Q: What are the target and the starting design, and how do they fit together?

A: The target is a bacterial protein containing an elongation factor G domain: MGAQLIEPIMHVDVFTPDDHVGDVIGDLNRRRGMIKDQMAGATGVRIKGDVPLSEMFGYIGSLRTMTSGRGQFSMEFSHYMPCPQNVAEQVIADVKEANKK

The starting binder is a nanobody: QVQLVESGGGLVQAEGSLRLSCLVSGDVPVMYLAGWYRQAPGKQREFVARILQNDSTSYADSVRGRFTISKDNSKKTLYLQMGSLQPEDTAVYYCRLQSPGSYWGQGTQVTVSS

A model of the two together, with the target as the first chain:
């Protein structure tokens, strides 16, 4: 394989009350997230993970829904990683389709 | 279906110790958060201790230094070691689990006499 697609990975920091921890972690995992740390606090849990930027679309809406408005998050750029082959193949297919127009 | 069953409660003298257990049964793929809460007569249920999947812990100020939460994932059991018990620790103690889903035990009575 000659060229390799890369994608930006974000450091994501999420806070949630105890009531919603399972849903929040499950959702981050569904977004190809890698959970790096979990910190128990007095009023809830702070979760840190690495998540591809492309998977963060709509995250604030989803987080607010899962946590009944009580969740909060921030993110910052971390690094680039090669895309998984299936993701790279989908991106290439989407670009080809867009270029036909 | 997930069930949480507390045990180990009872009557103990002040300054004594007690160890609570919470057995988790049923299909639990993961325990993201487990914890203990307590409710004294006429009071609201209050947080006591929590432990996360990565073993990070947090305690209410009133029990810090006296209580220790732990878990054994192979036995699906949550523990609360309670030391230096005082009459104000008298309450029903409940265990809690966050997996996909939120679950509570039915509680175990702890009574501390002077």
């Amino acid at each position: 394989m000659g060229a390799q697609l890369i994608e930006p990975i974000m450091h994501v920091d999420v806070f949630t009350p105890d009531d919603h921890v399972g849903d929040v972690i499950g959702d981050l995992n569904r977004r190809r997230g890698m959970i790096k740390d979990q910190m128990a606090g007095a009023t809830g849990v702070r979760i840190k993970g690495d998540v591809p930027l492309s998977e963060m679309f709509g995250y604030i809406g989803s987080l607010r829904t899962m946590t009944s408005g009580r969740g909060q998050f921030s993110m910052e750029f971390s690094h680039y990683m090669p895309c998984p082959q299936n993701v790279a193949e989908q991106v290439i297919a989407d670009v080809k389709e867009a270029n036909k127009k | 279906q997930v069930q949480l069953v507390e045990s180990g409660g009872g009557l103990v003298q002040a300054e004594g110790s007690l160890r609570l257990s919470c057995l988790v049964s049923g299909d639990v793929p993961v325990m993201y958060l487990a914890g203990w809460y307590r409710q004294a007569p006429g009071k609201q249920r209050e947080f006591v201790a929590r432990i996360l999947q990565n073993d990070s812990t947090s305690y209410a100020d009133s029990v810090r230094g006296r209580f220790t939460i732990s878990k054994d994932n192979s036995k699906k059991t949550l523990y609360l070691q309670m030391g230096s018990l005082q009459p104000e620790d008298t309450a029903v103690y409940y265990c809690r689990l966050q997996s996909p889903g939120s679950y509570w035990g039915q509680g175990t009575q702890v009574t501390v006499s002077s």

Numbering is sequential along each chain, not by an antibody scheme. Every structure and binding effect here is a model prediction, not an experimental finding.

The binder's Arg50 and Arg96 form salt bridges with target Asp18 and Asp19, in an acidic loop that Leu33, Tyr37 and Gln98 also contact. Tyr32 rests on a target helix at Gly22 and Ile25, while CDR2 follows the target's strand and loop from Asp37 to Gly41.

Q: What does Gln98Asn do in CDR3?

A: Its predicted effect is positive. Gln98 lies against target Asp18 and Asp19, hydrogen bonding to the Asp19 backbone. Asparagine keeps that bond and adds one to the backbone of target Gly22, so the shorter amide seems better spaced for the start of the helix. This variant becomes the baseline.

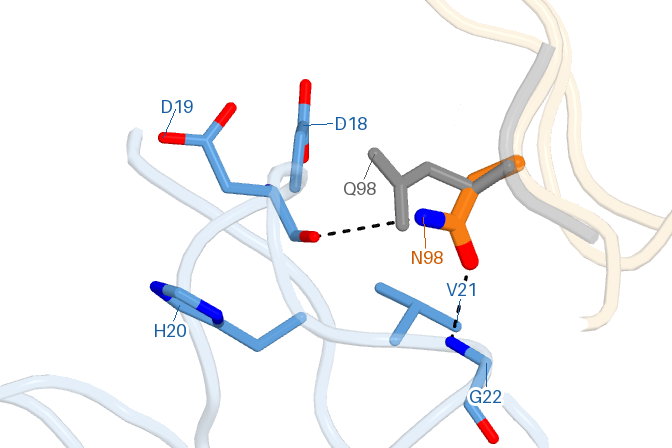
Gln98Asn beside target Asp18 through Gly22, with the old side chain gray, the new one orange and target residues blue. In every panel, a dashed line is a polar contact in that particular model; the text counts only contacts that most of the models share.

Q: And Leu52Val, in CDR2?

A: It is predicted to be neutral. Valine keeps leucine's contacts with target Gln38 and Val45 but loses Met39 and Ala40. Small gains elsewhere, including a bond from Arg50 to the target's Ala42 backbone, may compensate. The baseline keeps leucine.

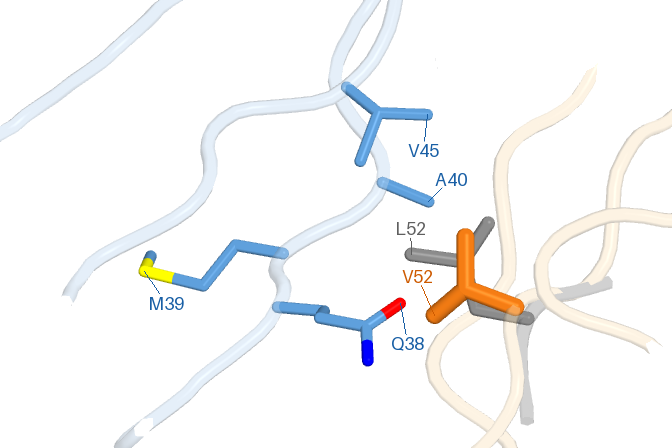
Leu52Val with target Gln38, Met39, Ala40 and Val45.

Q: How does Leu33Gly fare in CDR1?

A: It scores far below the baseline, with no reliable binding arrangement. Glycine removes the side chain resting on target Asp18, probably leaving a gap and loosening the loop.

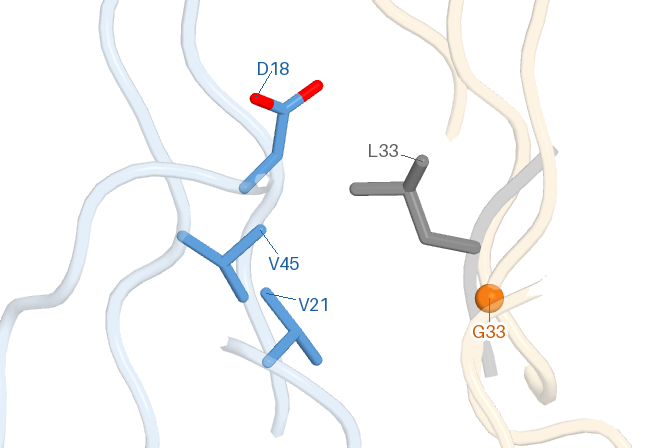
Leu33Gly with target Asp18, Val21 and Val45.

Q: What about Ser58Ile, in CDR2?

A: The swap is computed to be strongly unfavorable, and the binder's placement becomes uncertain. Serine fits against target Ala40 and Gly41, bonding to the Gly41 backbone. Isoleucine has no hydroxyl for that bond and may crowd the turn.

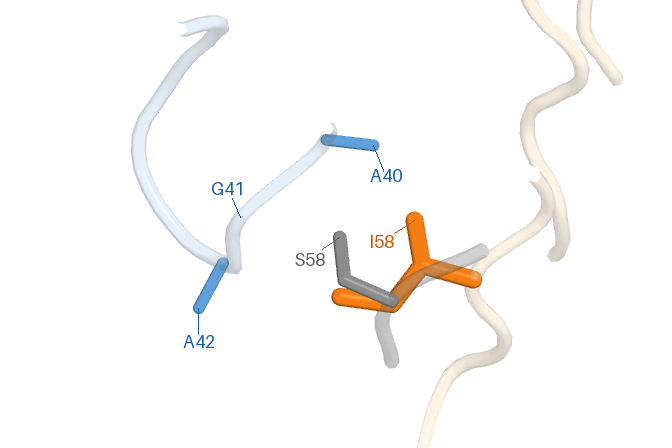
Ser58Ile with target Ala40, Gly41 and Ala42.

Q: What happens with Tyr32Trp in CDR1?

A: It is predicted to be beneficial. Tryptophan retains tyrosine's contacts with target Gly22 and Ile25 and also reaches Gln38. Glycine leaves a helix surface open to a flat ring, and the larger ring plausibly spans from there to the strand. Trp32 joins the baseline.

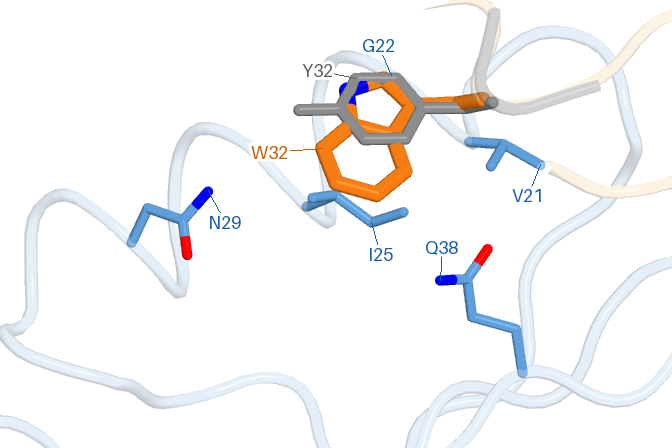
Tyr32Trp with target Gly22, Ile25 and Gln38.

Q: And Leu33Trp next to it?

A: The predicted effect is strongly negative, and no dependable complex emerges. Leucine sits against target Asp18 and Val21; in this baseline, the much larger ring may not find room there.

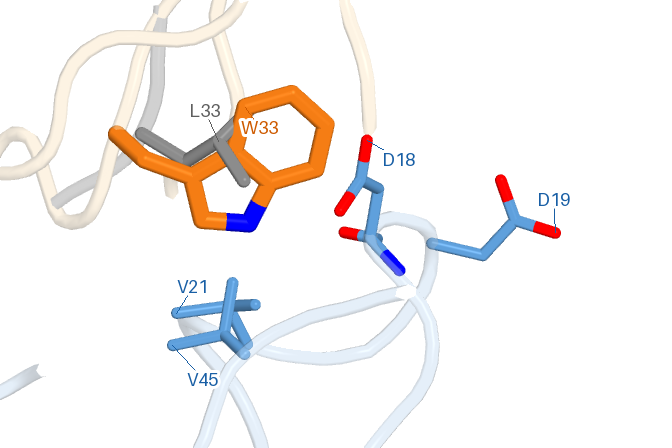
Leu33Trp laid onto the earlier design's pose, with target Asp18, Asp19, Val21 and Val45.

Q: What does Ser56Gly + Ser58Trp do to CDR2?

A: The pair scores below the baseline. Gly56 loses serine's bond to the target's Ala40 backbone. Trp58 extends to target Ala42 but gives up the Gly41 bond, and Trp32 leaves target Gln38. Extra surface apparently fails to repay the lost bonds, though neither swap is isolated.

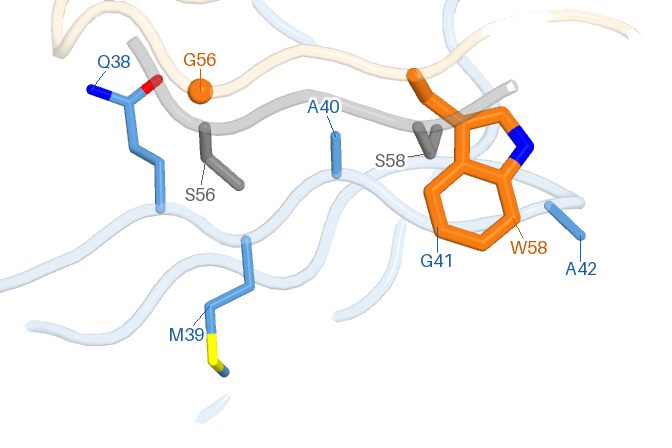
Ser56Gly + Ser58Trp with target Gln38 through Ala42.

Q: How about Arg96Ser, in CDR3?

A: It is predicted to be highly deleterious, leaving the binding mode unresolved. Arginine touches target Asp18 and Asp19 and forms a salt bridge with the latter. Serine has neither the charge nor the reach, which likely explains the loss.

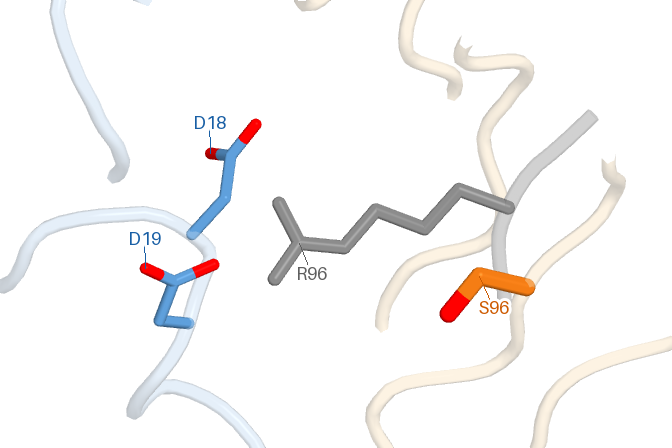
Arg96Ser with target Asp18 and Asp19.

Q: What comes of Leu52Val + Thr57His in CDR2?

A: Together they are computed to be favorable. Val52 again keeps target Gln38 and Val45, and Arg50 again gains the Ala42 backbone bond. His57, like threonine, only grazes target Ala40. Valine alone was neutral before Trp32 arrived, so histidine or the combination may matter, but the contacts do not show how. Both swaps enter the baseline.

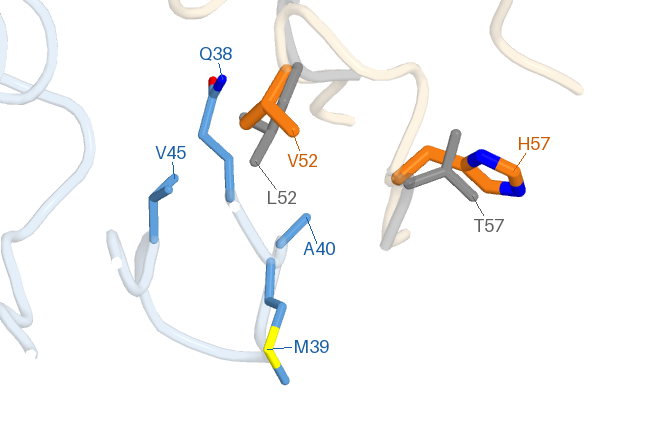
Leu52Val + Thr57His with target Gln38, Met39, Ala40 and Val45.

Q: What about Ser56Thr?

A: This variant scores far below the baseline. Threonine preserves the bond to the target's Ala40 backbone, yet Trp32 loses target Gly22, and Asn98 loses backbone bonds to target Asp19 and Val21, the latter acquired in the recent baseline. The added methyl may shift the binder away from the helix.

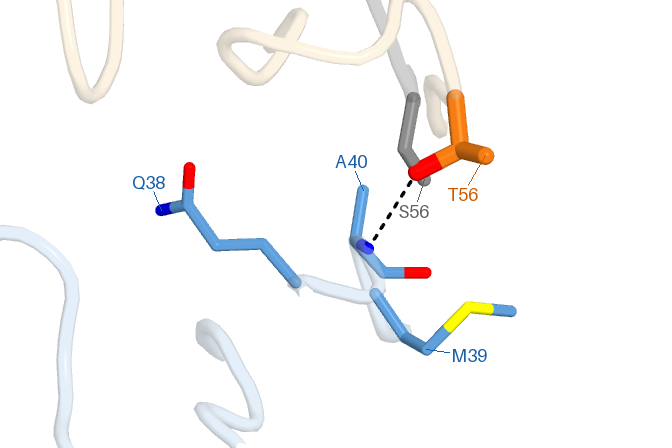
Ser56Thr with target Gln38, Met39 and Ala40.

Q: And Ser56Ala + Asn98Glu?

A: The predicted effect is sharply negative, with no trustworthy placement. Alanine cannot make serine's bond to target Ala40. Glutamate replaces an amide bonded to the backbone of target Asp19, Val21 and Gly22, and brings negative charge near the acidic loop. Either could be responsible.

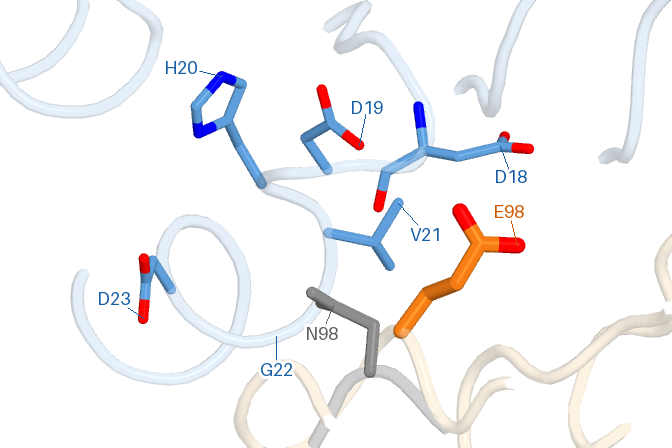
Asn98Glu laid onto the earlier design's pose, with target Asp18 through Asp23.

Q: How does Leu33Asn turn out?

A: It is computed to be very unfavorable. Asparagine bonds to target Gln38 but abandons leucine's contacts with Asp18 and Val21. Trp32 and Asn98 also lose part of their hold around the helix. A small polar group seems a poor substitute for hydrophobic bulk here.

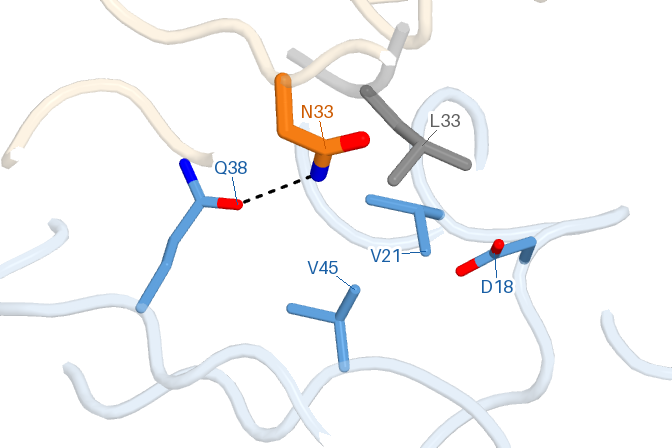
Leu33Asn with target Asp18, Val21, Gln38 and Val45.

Q: What does His57Thr + Asn98Gln give?

A: Restoring these starting residues is predicted to be strongly deleterious, and the complex becomes poorly defined. The longer glutamine may miss Asn98's backbone bonds to target Asp19, Val21 and Gly22, consistent with the first variant. Losing His57 could contribute too, despite its marginal contact.

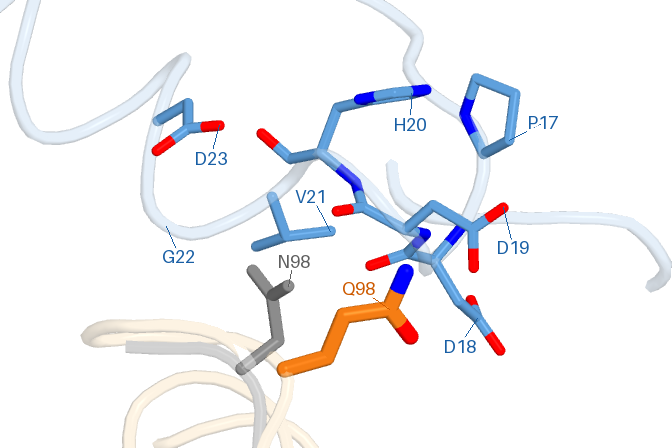
Asn98Gln laid onto the earlier design's pose, with target Pro17 through Asp23.

Q: What about Arg50Phe, in CDR2?

A: It scores far below the baseline and yields no convincing docked structure. Arginine links two target loops, pairing with Asp18 and bonding to the backbone of Gly41 and Ala42. Phenylalanine can supply neither the charge nor those bonds.

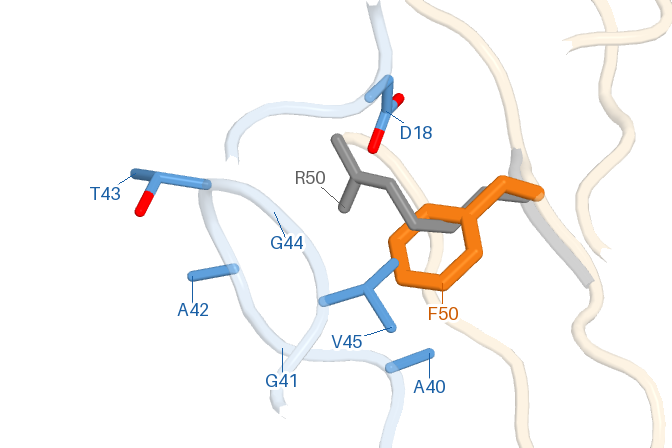
Arg50Phe laid onto the earlier design's pose, with target Asp18 and Ala40 through Val45.

Q: And Asn98Tyr + Ser99Ala in CDR3?

A: The pair is computed to be highly unfavorable, with the binder's position left in doubt. Ser99 only brushes target Gly22, so replacing Asn98's compact, backbone-binding amide with a ring is the likelier cause, though it is not isolated.

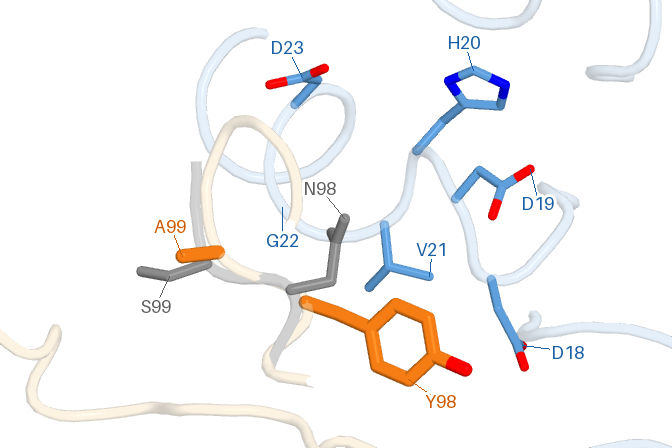
Asn98Tyr + Ser99Ala laid onto the earlier design's pose, with target Asp18 through Asp23.

Q: What does Ser56Arg + Gly101Arg do?

A: Its predicted effect is negative. Arg56 trades the target Ala40 bond for a salt bridge with Asp37, a backbone bond to Gln38 and contact with Met39. In CDR3, Gly101 skims target Asp23, while Arg101 finds no lasting partner. Trp32 loses target Gln38 and Asn98 its Val21 bond, so the new contacts may come at the expense of the overall fit.

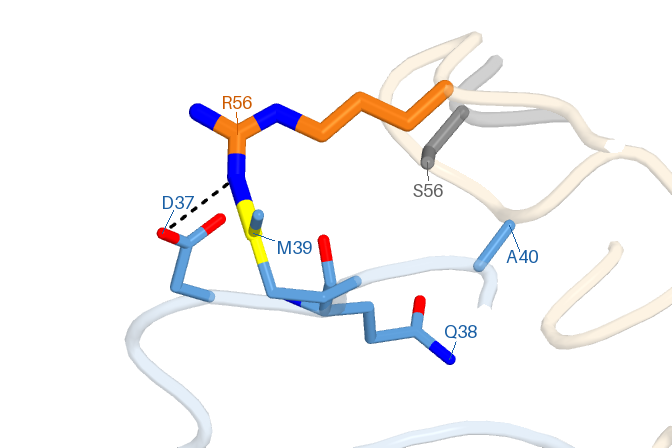
Ser56Arg with target Asp37, Gln38, Met39 and Ala40.

Q: How about Arg50Tyr + Ser99His?

A: This is predicted to be severely deleterious, and no clear binding geometry results. Tyrosine can hydrogen bond but cannot replace the salt bridge to target Asp18. The phenylalanine result points toward losing Arg50 as the cause, although His99, near target Gly22, may add to it.

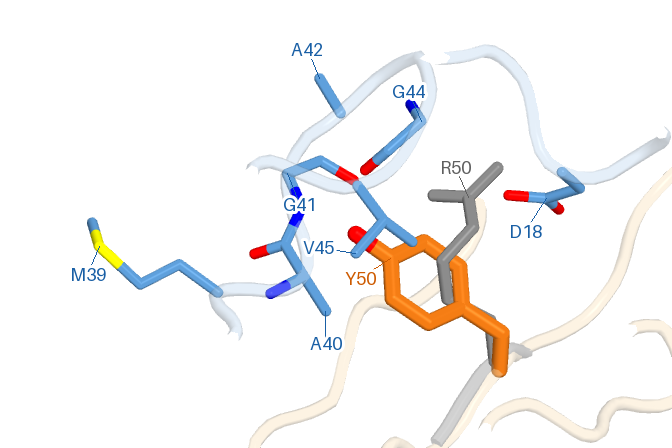
Arg50Tyr laid onto the earlier design's pose, with target Asp18, Ala40, Gly41 and Ala42.

Q: And Ser58Phe?

A: It scores far below the baseline. The ring covers target Ala40, Gly41 and Ala42 but forfeits the Gly41 backbone bond, while Asn98 loses its bonds to target Asp19 and Val21. As with isoleucine and tryptophan, bulk seems not to replace serine's hydroxyl.

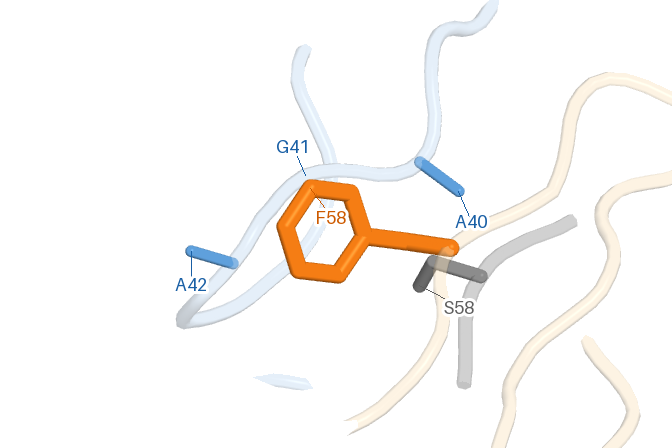
Ser58Phe with target Ala40, Gly41 and Ala42.

Q: What does Leu33Trp do in the present baseline?

A: Here it is predicted to be beneficial, and it is carried forward. Tryptophan keeps leucine's contacts with target Asp18 and Val21 and adds a hydrogen bond to Asp18, while the binder's Tyr37 loses its own. Trp32 gives up resting on target Gly22 and Gln38 but gains a backbone bond to Gln38. The earlier, unfavorable Leu33Trp variant lacked only Val52 and His57. The smaller valine may make room for the ring, though that is an inference.

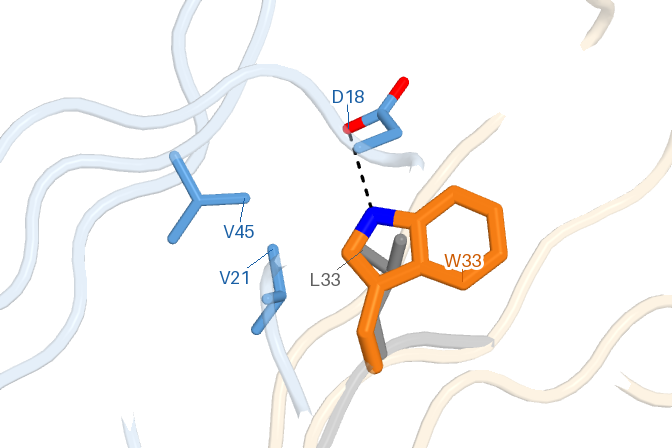
Leu33Trp with target Asp18, Val21 and Val45.

Q: Which design is best overall?

A: The one carrying Tyr32Trp + Leu33Trp + Leu52Val + Thr57His + Gln98Asn: QVQLVESGGGLVQAEGSLRLSCLVSGDVPVMWWAGWYRQAPGKQREFVARIVQNDSHSYADSVRGRFTISKDNSKKTLYLQMGSLQPEDTAVYYCRLNSPGSYWGQGTQVTVSS

It scores far above the starting design, and its predicted interface is moderately confident.

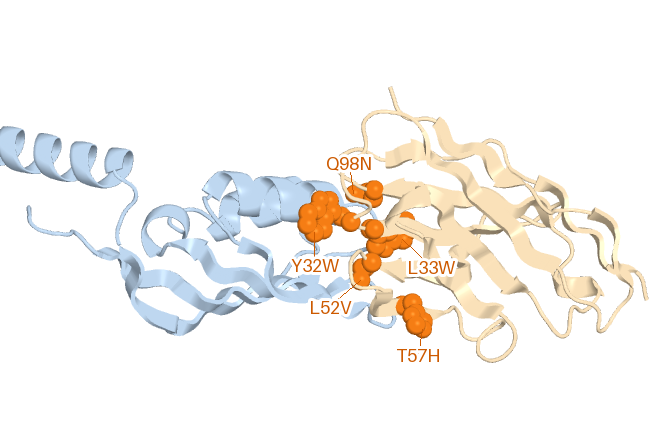
The final complex, with the target pale blue, the binder pale orange and side chains that differ from the start as orange spheres.

Q: So what does this target want from a binder?

A: The predictions favor arginines at binder positions 50 and 96, facing target Asp18 and Asp19, and asparagine at 98 to bond with the backbone where the helix begins. They favor small serines at 56 and 58 for the backbone of target Ala40 and Gly41. Tryptophan suits position 32, over target Ile25. Position 33 needs hydrophobic bulk against target Asp18 and Val21, with tryptophan favored only once Val52 and His57 are present.

The predictions disfavor removing either arginine, enlarging either serine, or putting glycine or asparagine at 33. Every variant with a longer residue in place of Asn98 also fares worse. New contacts often fail to help when existing backbone hydrogen bonds are lost.